# Side-chain substitutions in a minibinder against a DUF3347 protein

The target was a bacterial DUF3347 domain-containing protein.

Target sequence: MKKNIADIDSALSHNEMARLTDIAANFERIGDAEKTQWLPYYYAAYCQVTLAFIKNAVAENDVVADKVDQLLARAEAIEKNNSEISLLKAMNTSLRLMVNPMQRWMEFGEKVRQYSQDAMNQDPANPRPYWFNGVSLKNTPEQFGGGCGTAKPQLDKALELFNSFKPASELHPNWGKQTCEKEAEGCK

Starting binder sequence: NLERRLRELIRRLAHATDEDEFNELLREFLRALEEADEEDEEEEEEDDDDDRRFRDDRNASRLIYYGALRFIAQQVQLRVFFMRRR

Predicted starting complex, target first:
């Protein structure tokens, strides 16, 4: 597990997208073998979501999102009310929305909002849902309640929580702090 | 014509590949919205009651573009985040 998680960062830093696909498949195989651990399924889904956002082949997003739903359902069957799983569900719903934003934004936008709220309710100390909301607001036009004036409080809350968050283990998700610092600096 | 341009700009925004391209397209889209608002103000000055109903339907249609833009902006920022992890 620890080596496979480090391989995600290695593949991303070297732009090795095919390797990230293999890493995702390996996590799923670990989850199937262990059966009692939610983290392998979480990281398999995280790899698939990451690939979809980087690739930006939006016509393929429903196929990827179907796979991610299956992985996250298996993770959730092991550990219910999990903040990290709910946040990935929000990101996966955003992938589906982008297939046809003009037709899908009303229904899927509400689902994104609900999953993000679930993540905050499930673990108020988790910084990542606040980061997620903050980056979303930063580029939202002011007429929809966005912009830096609205985004900065969310990003600052995320930074406060990043500084105090104590992961349950060294395998727990710990990504997002550096990017959150950069986005908050962009809203000065 | 202007509504077709807004719809086209939404499609281009959804396929933006980097932050500079996104910001340029966003600026173009916001400018096109300002042009649409200016046209509505000119029509309003010449309106009768029937034209007022037609204008309200156009405004409701434009809210759909604004809603879609909100989530396109979110998507691009998530993509920038994942690209920066590279």
């Amino acid at each position: 597990m620890k080596k496979n998680i480090a391989d995600i960062d290695s593949a991303l830093s070297h732009n090795e997208m095919a390797r990230l696909t293999d890493i995702a498949a390996n996590f799923e195989r670990i989850g199937d073998a262990e059966k009692t651990q939610w983290l392998p399924y979480y990281y398999a889904a995280y790899c698939q979501v990451t690939l979809a956002f980087i690739k930006n082949a939006v016509a393929e997003n429903d196929v990827v999102a179907d796979k991610v739903d299956q992985l996250l359902a298996r993770a959730e069957a092991i550990e219910k009310n999990n903040s990290e799983i709910s946040l990935l569900k929000a990101m996966n719903t955003s992938l589906r929305l982008m297939v046809n934003p003009m037709q899908r934004w009303m229904e899927f936008g509400e689902k994104v909002r609900q999953y993000s709220q679930d993540a905050m309710n499930q673990d108020p100390a988790n910084p990542r849902p606040y980061w997620f909301n903050g980056v979303s607001l930063k580029n939202t036009p002011e007429q929809f309640g966005g912009g830096c004036g609205t985004a900065k409080p969310q990003l600052d809350k995320a930074l406060e929580l990043f500084n105090s968050f104590k992961p349950a283990s060294e395998l727990h998700p710990n990504w997002g702090k550096q990017t959150c610092e950069k986005e908050a600096e962009g809203c000065k | 014509n202007l509504e077709r341009r807004l719809r086209e700009l939404i499609r281009r925004l959804a396929h933006a590949t980097d932050e500079d391209e996104f910001n340029e397209l966003l600026r173009e889209f916001l400018r096109a919205l300002e042009e649409a608002d200016e046209e509505d103000e000119e029509e309003e000055e010449e309106d009768d009651d029937d034209d007022r109903r037609f204008r309200d339907d156009r405004n409701a249609s434009r809210l759909i573009y604004y809603g879609a833009l909100r989530f396109i902006a979110q998507q691009v920022q998530l993509r920038v985040f994942f690209m920066r992890r590279r």

All structures and binding outcomes below were computational predictions, not measurements.

## Design 1: A73S, F82L, R85Q

In the starting binder, the first baseline, all three positions lay on helix 3. A73 touched target N139, and F82 sat against target Y46, T50, F53 and I54. R85 engaged target D9 by a salt bridge, Y46 by a hydrogen bond and L12 by packing.

Predicted affinity decreased, and the substitutions were discarded. No reliable pose emerged, but losing the aromatic ring or the salt bridge may have been responsible.

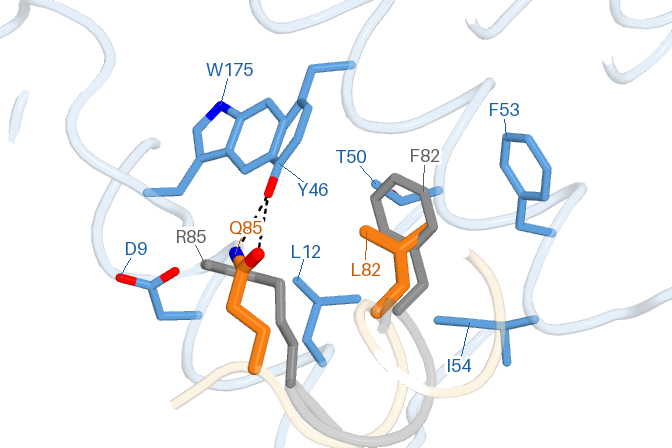
F82L and R85Q (old side chains gray, new orange) with target residues (blue) including D9, Y46 and F53. The close-ups each come from a single predicted structure, whose polar contacts are dashed; the description keeps to bonds found in a majority of the models.

## Design 2: T17Q

T17, in a binder loop, had no consistent target contact. Glutamine was predicted to be beneficial, and this design became the baseline. Q17 only grazed target N56, while binder I10 gained contact with target M102. Neither change clearly explained the gain.

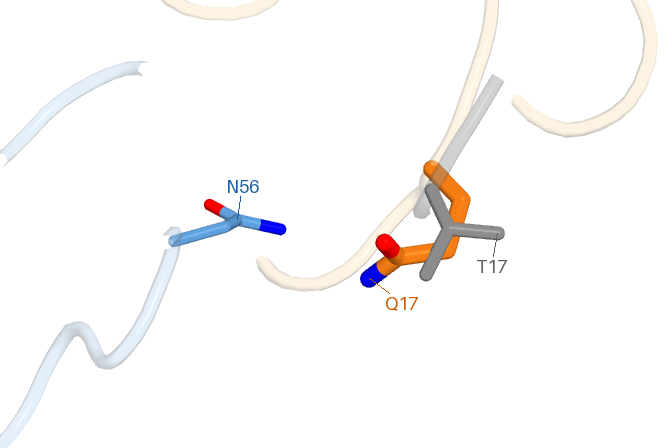
T17Q beside target N56.

## Design 3: M83W

M83, late in helix 3, rested on target I54. The substitution was expected to reduce affinity and was dropped. W83 still touched I54, and binder Q75 gained packing against target S94, but binder R79 lost its hydrogen bond to the I54 backbone. The bulky indole may have disturbed this neighbouring interaction.

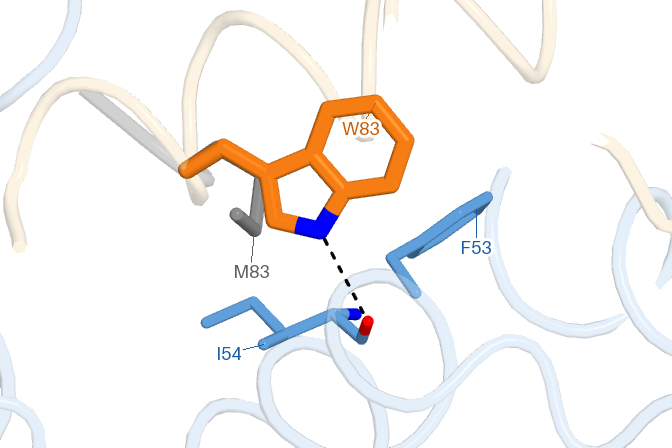
M83W with target F53 and I54.

## Design 4: F82L, R86Q

Binder F82 occupied the patch formed by target Y46, T50, F53 and I54, whereas the terminal R86 merely brushed target S13. The predicted effect was negative, so the baseline stood. The binder could not be placed confidently. F82L, shared with design 1, was the likelier cause, perhaps because leucine covers less surface, but it was never tested alone.

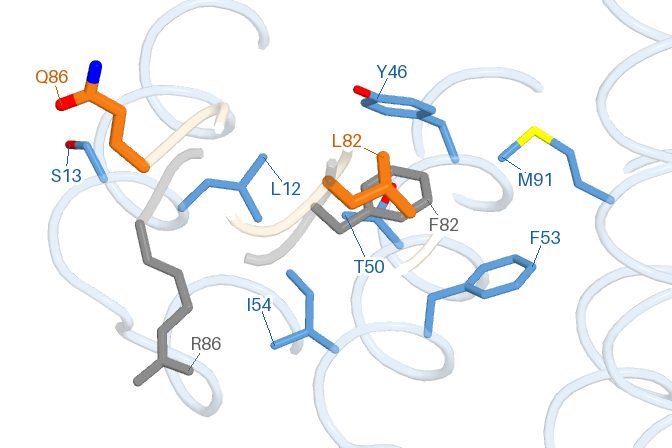
F82L and R86Q with target S13, Y46, F53 and I54.

## Design 5: E19Q, G67A, Q75E

E19, on helix 2, lay near the similarly charged target E183. On helix 3, G67 lightly touched target W105, while Q75 contacted target F53 and M98 and hydrogen-bonded to N56.

Predicted affinity decreased sharply, with no dependable pose, and nothing was retained. A carboxylate at position 75 could be costly among nonpolar neighbours, although crowding by the added methyl at 67 was also possible.

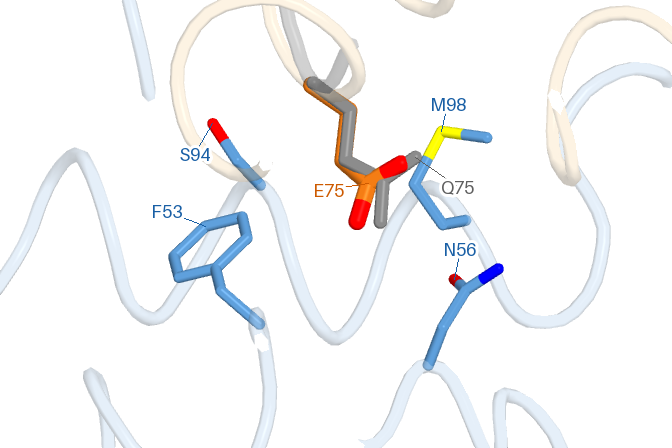
Q75E with target F53, N56, S94 and M98.

## Design 6: Q74V

Q74, on helix 3, lay against target F132 and S136. This single substitution was predicted to be strongly deleterious and was rejected. No trustworthy complex was obtained. Valine probably lacked the reach and polarity suited to this site, and its branched side chain is less favorable in helices.

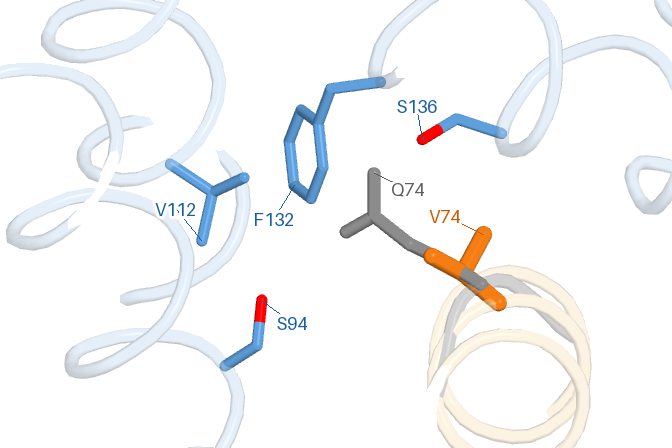
Q74V with target F132 and S136.

## Design 7: F54E, I64S, A73S

Of these helix 3 residues, F54 had no persistent target contact, I64 touched target M102 and hydrogen-bonded through its backbone to target W105, and A73 met target N139.

The predicted effect was positive, and all three entered the baseline. S64 hydrogen-bonded to W105, S73 grazed target T140, and E54 remained unengaged, while binder L69 lost contact with target P141. The serine hydrogen bond may have helped, but its contribution was not isolated. A73S, also present in design 1, was at least tolerable here.

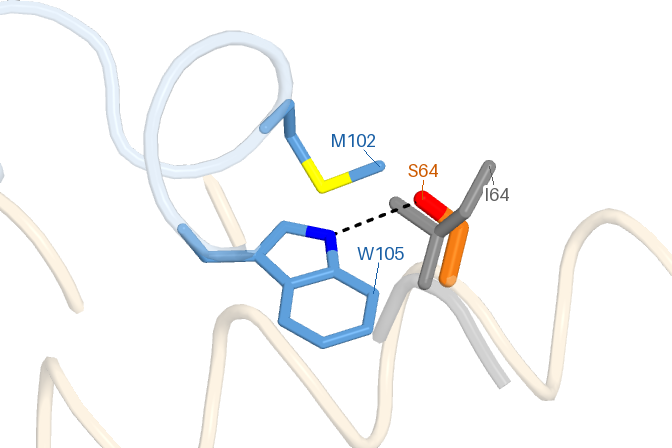
I64S with target M102 and W105.

## Design 8: H15N, L78F, F82Y

H15, on helix 1, touched target V58. On helix 3, L78 nestled among target F53, W131 and F132, and F82 met target Y46, T50, F53 and I54.

The combination was expected to reduce affinity greatly and was set aside. With no reliable pose, the cause remained uncertain, though larger side chains at 78 and 82 may have overfilled closely fitting sites.

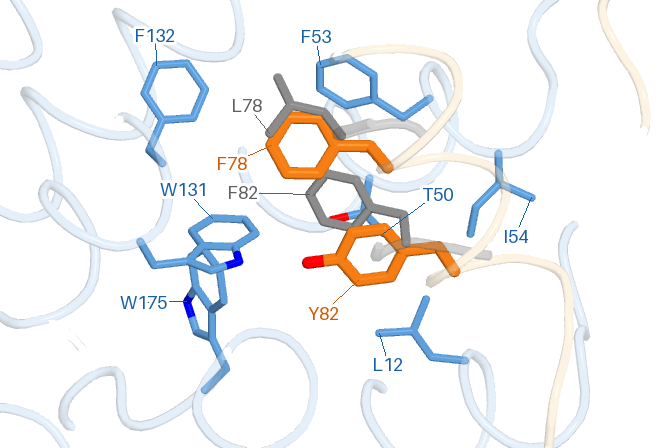
L78F and F82Y with target F53, I54, W131 and F132.

## Design 9: Y66R, Q75T

On helix 3, Y66 leaned on target F144, and Q75 on target F53 and M98. Predicted affinity increased, and both substitutions were carried forward.

R66 preserved the F144 contact, and T75 added target S94 to its earlier partners. Binder R70 also reached F144, and binder F82 exchanged target I54 for V49. Compact, neutral threonine plausibly suited this partly nonpolar site better than the glutamate of design 5, although neither was tested alone.

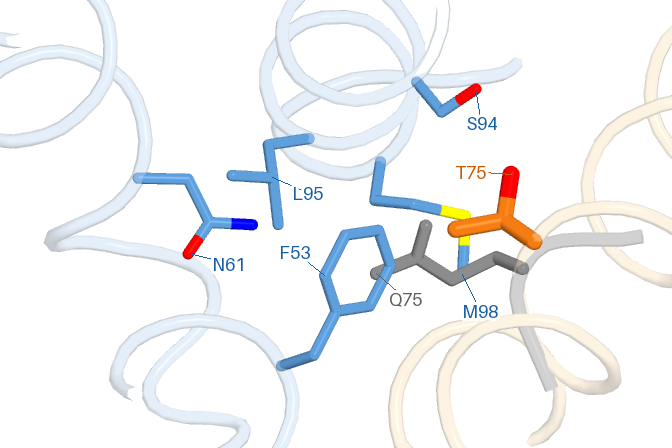
Q75T with target F53, S94 and M98.

## Design 10: A16P, I72R

A16, in the loop after helix 1, made a backbone hydrogen bond to target N56. I72, on helix 3, packed against target M98 and P101.

The predicted effect was strongly negative, leaving the baseline unchanged. The model found no convincing arrangement. Proline restricts the backbone and removes its amide hydrogen, while arginine brings charge to a hydrophobic contact, so either could have been disruptive.

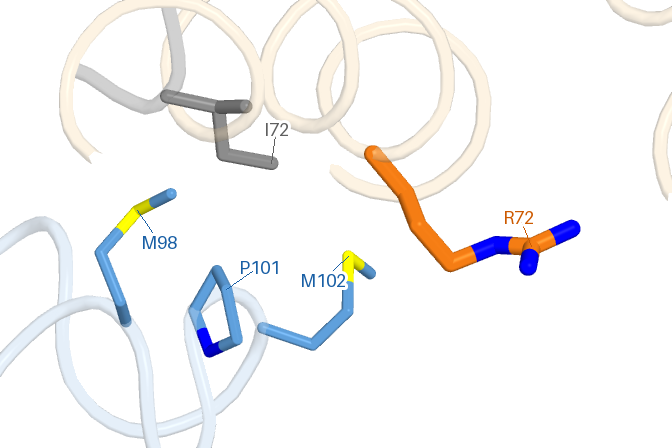
I72R overlaid on the baseline pose, with target M98, P101 and M102.

## Design 11: Q74K, L78Y, R79T

Along helix 3, Q74 contacted target S136, and L78 target F53 and F132. R79 hydrogen-bonded to the target backbone at F53 and I54 and lay against F53 and N56.

A large decrease in predicted affinity ruled out this design, and its pose was unresolved. Threonine was probably too short to replace arginine's hydrogen bonds, but added charge at 74 or bulk at 78 could also have contributed.

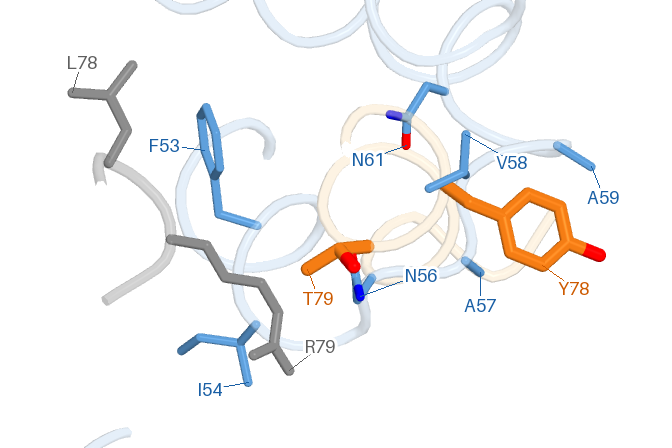
L78Y and R79T overlaid on the baseline pose, with target F53, I54 and N56.

## Design 12: Q77V

Q77, on helix 3, touched and hydrogen-bonded to target N139. Valine was predicted to be deleterious and was not kept. V77 packed against target V135 and N139 without the hydrogen bond. Binder L78 gained target M91, while binder R70 lost target F144. The extra nonpolar contact apparently could not compensate for these losses.

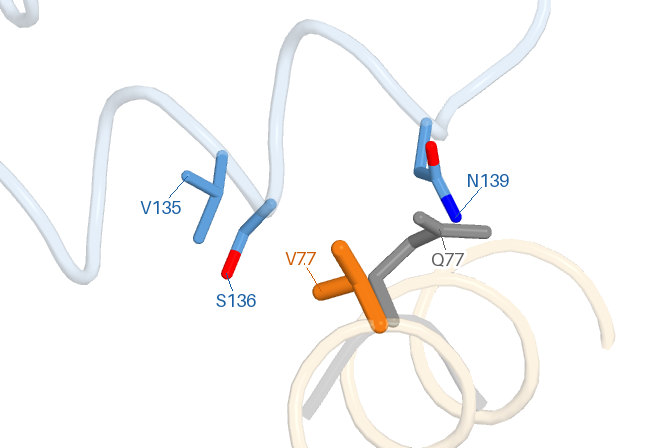
Q77V with target V135, S136 and N139.

## Design 13: I10F, Y65F, L69I

I10 on helix 1 and Y65 on helix 3 both touched target M102, and binder L69 touched target F144. Together the substitutions were expected to reduce affinity, so the baseline was retained.

Each new residue kept its partner, F10 added target P101, and binder S64 gained M102. However, binder A16 lost its hydrogen bond to target N56, and binder A68 and T75 lost target M102 and S94, respectively. The altered shapes may have nudged the binder out of its fit.

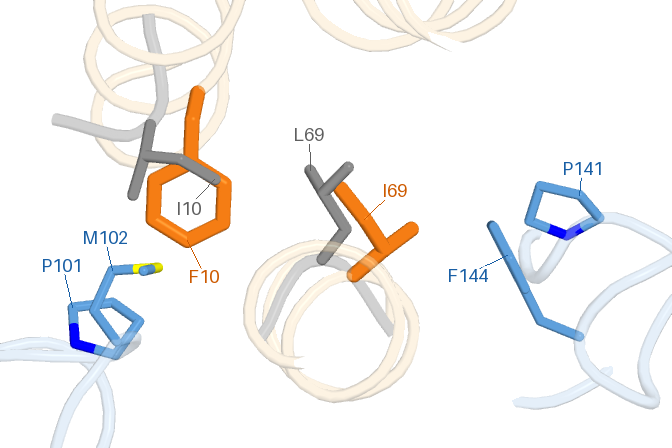
I10F and L69I with target P101, M102, P141 and F144.

## Design 14: A68S, R70K, R79F

On helix 3, A68 was tucked against target P101, M102 and W105, and R70 touched target F144. R79 hydrogen-bonded to the backbone of target F53 and I54 and contacted N56.

This set was predicted to be highly deleterious and was discarded. No credible pose resulted. Like threonine in design 11, phenylalanine could not reproduce arginine's hydrogen bonds, although a hydroxyl in the nonpolar surroundings of position 68 offered another explanation.

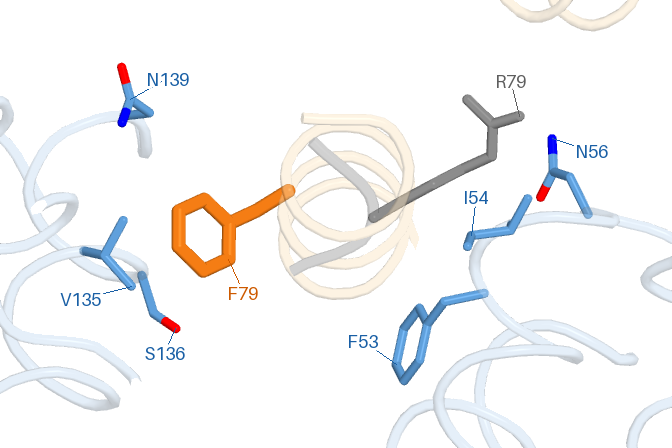
R79F overlaid on the baseline pose, with target F53, I54 and N56.

## Design 15: A14V, Q77N

A14, on helix 1, only skimmed target V58, M98 and P101, while binder Q77 touched and hydrogen-bonded to target N139. The pair was expected to enhance affinity and was adopted.

V14 packed against V58, M98 and P101 and formed a backbone hydrogen bond to target N56. N77 contacted target V135, S136 and N139 and hydrogen-bonded to T140 and the S136 backbone. Binder L78, F81 and F82 gained target W131, G176 and I54, respectively, though T75 lost target F53 and F82 lost target Y46 and V49. Better filling at 14 and a shorter amide at 77 may both have helped.

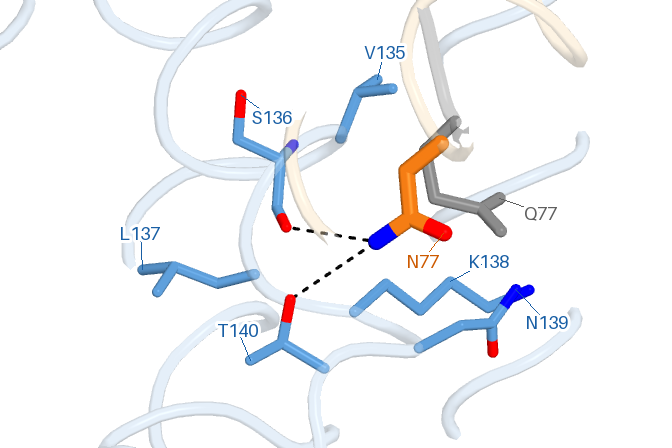
Q77N with target V135, S136, N139 and T140.

## The resulting binder

Design 15 was the best overall, with predicted affinity far above that of the start. It carried A14V, T17Q, F54E, I64S, Y66R, A73S, Q75T and Q77N.

Final binder sequence: NLERRLRELIRRLVHAQDEDEFNELLREFLRALEEADEEDEEEEEEDDDDDRRERDDRNASRLSYRGALRFISQTVNLRVFFMRRR

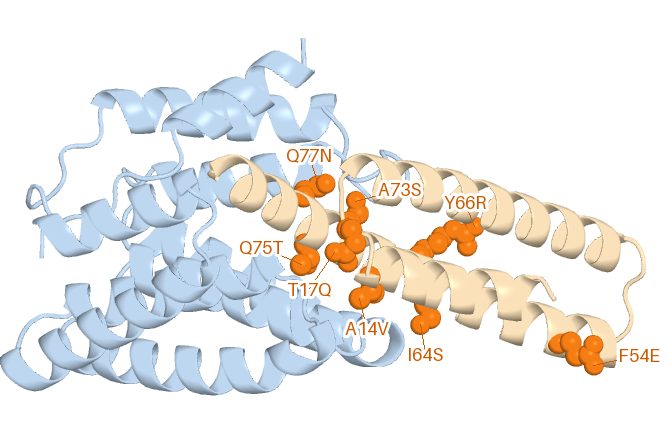
The final complex, with the target pale blue, the binder pale orange and side chains that differ from the start as orange spheres.

## What the predictions favored

Binder helix 3 carried most of the modelled interface. Its nonpolar face placed A68, F71 and I72 against the target region from L97 to G109, and L78, F81 and F82 around target F53, I54, W131 and W175. I10 and V14 added hydrophobic support from helix 1.

Among the binder's polar positions, the predictions favored serine at 64, glutamine at 74, neutral threonine at 75 and an amide, preferably asparagine, at 77. They also favored keeping R79 for hydrogen bonds to the target backbone and R85 opposite target D9.

The clearest things to avoid, each tested alone, were valine at 74 or 77 and tryptophan at 83. Less certainly, because the substitutions came in groups, the predictions argued against charge at 72 or 75, proline at 16, aromatic residues at 78, and replacing R79 or F82.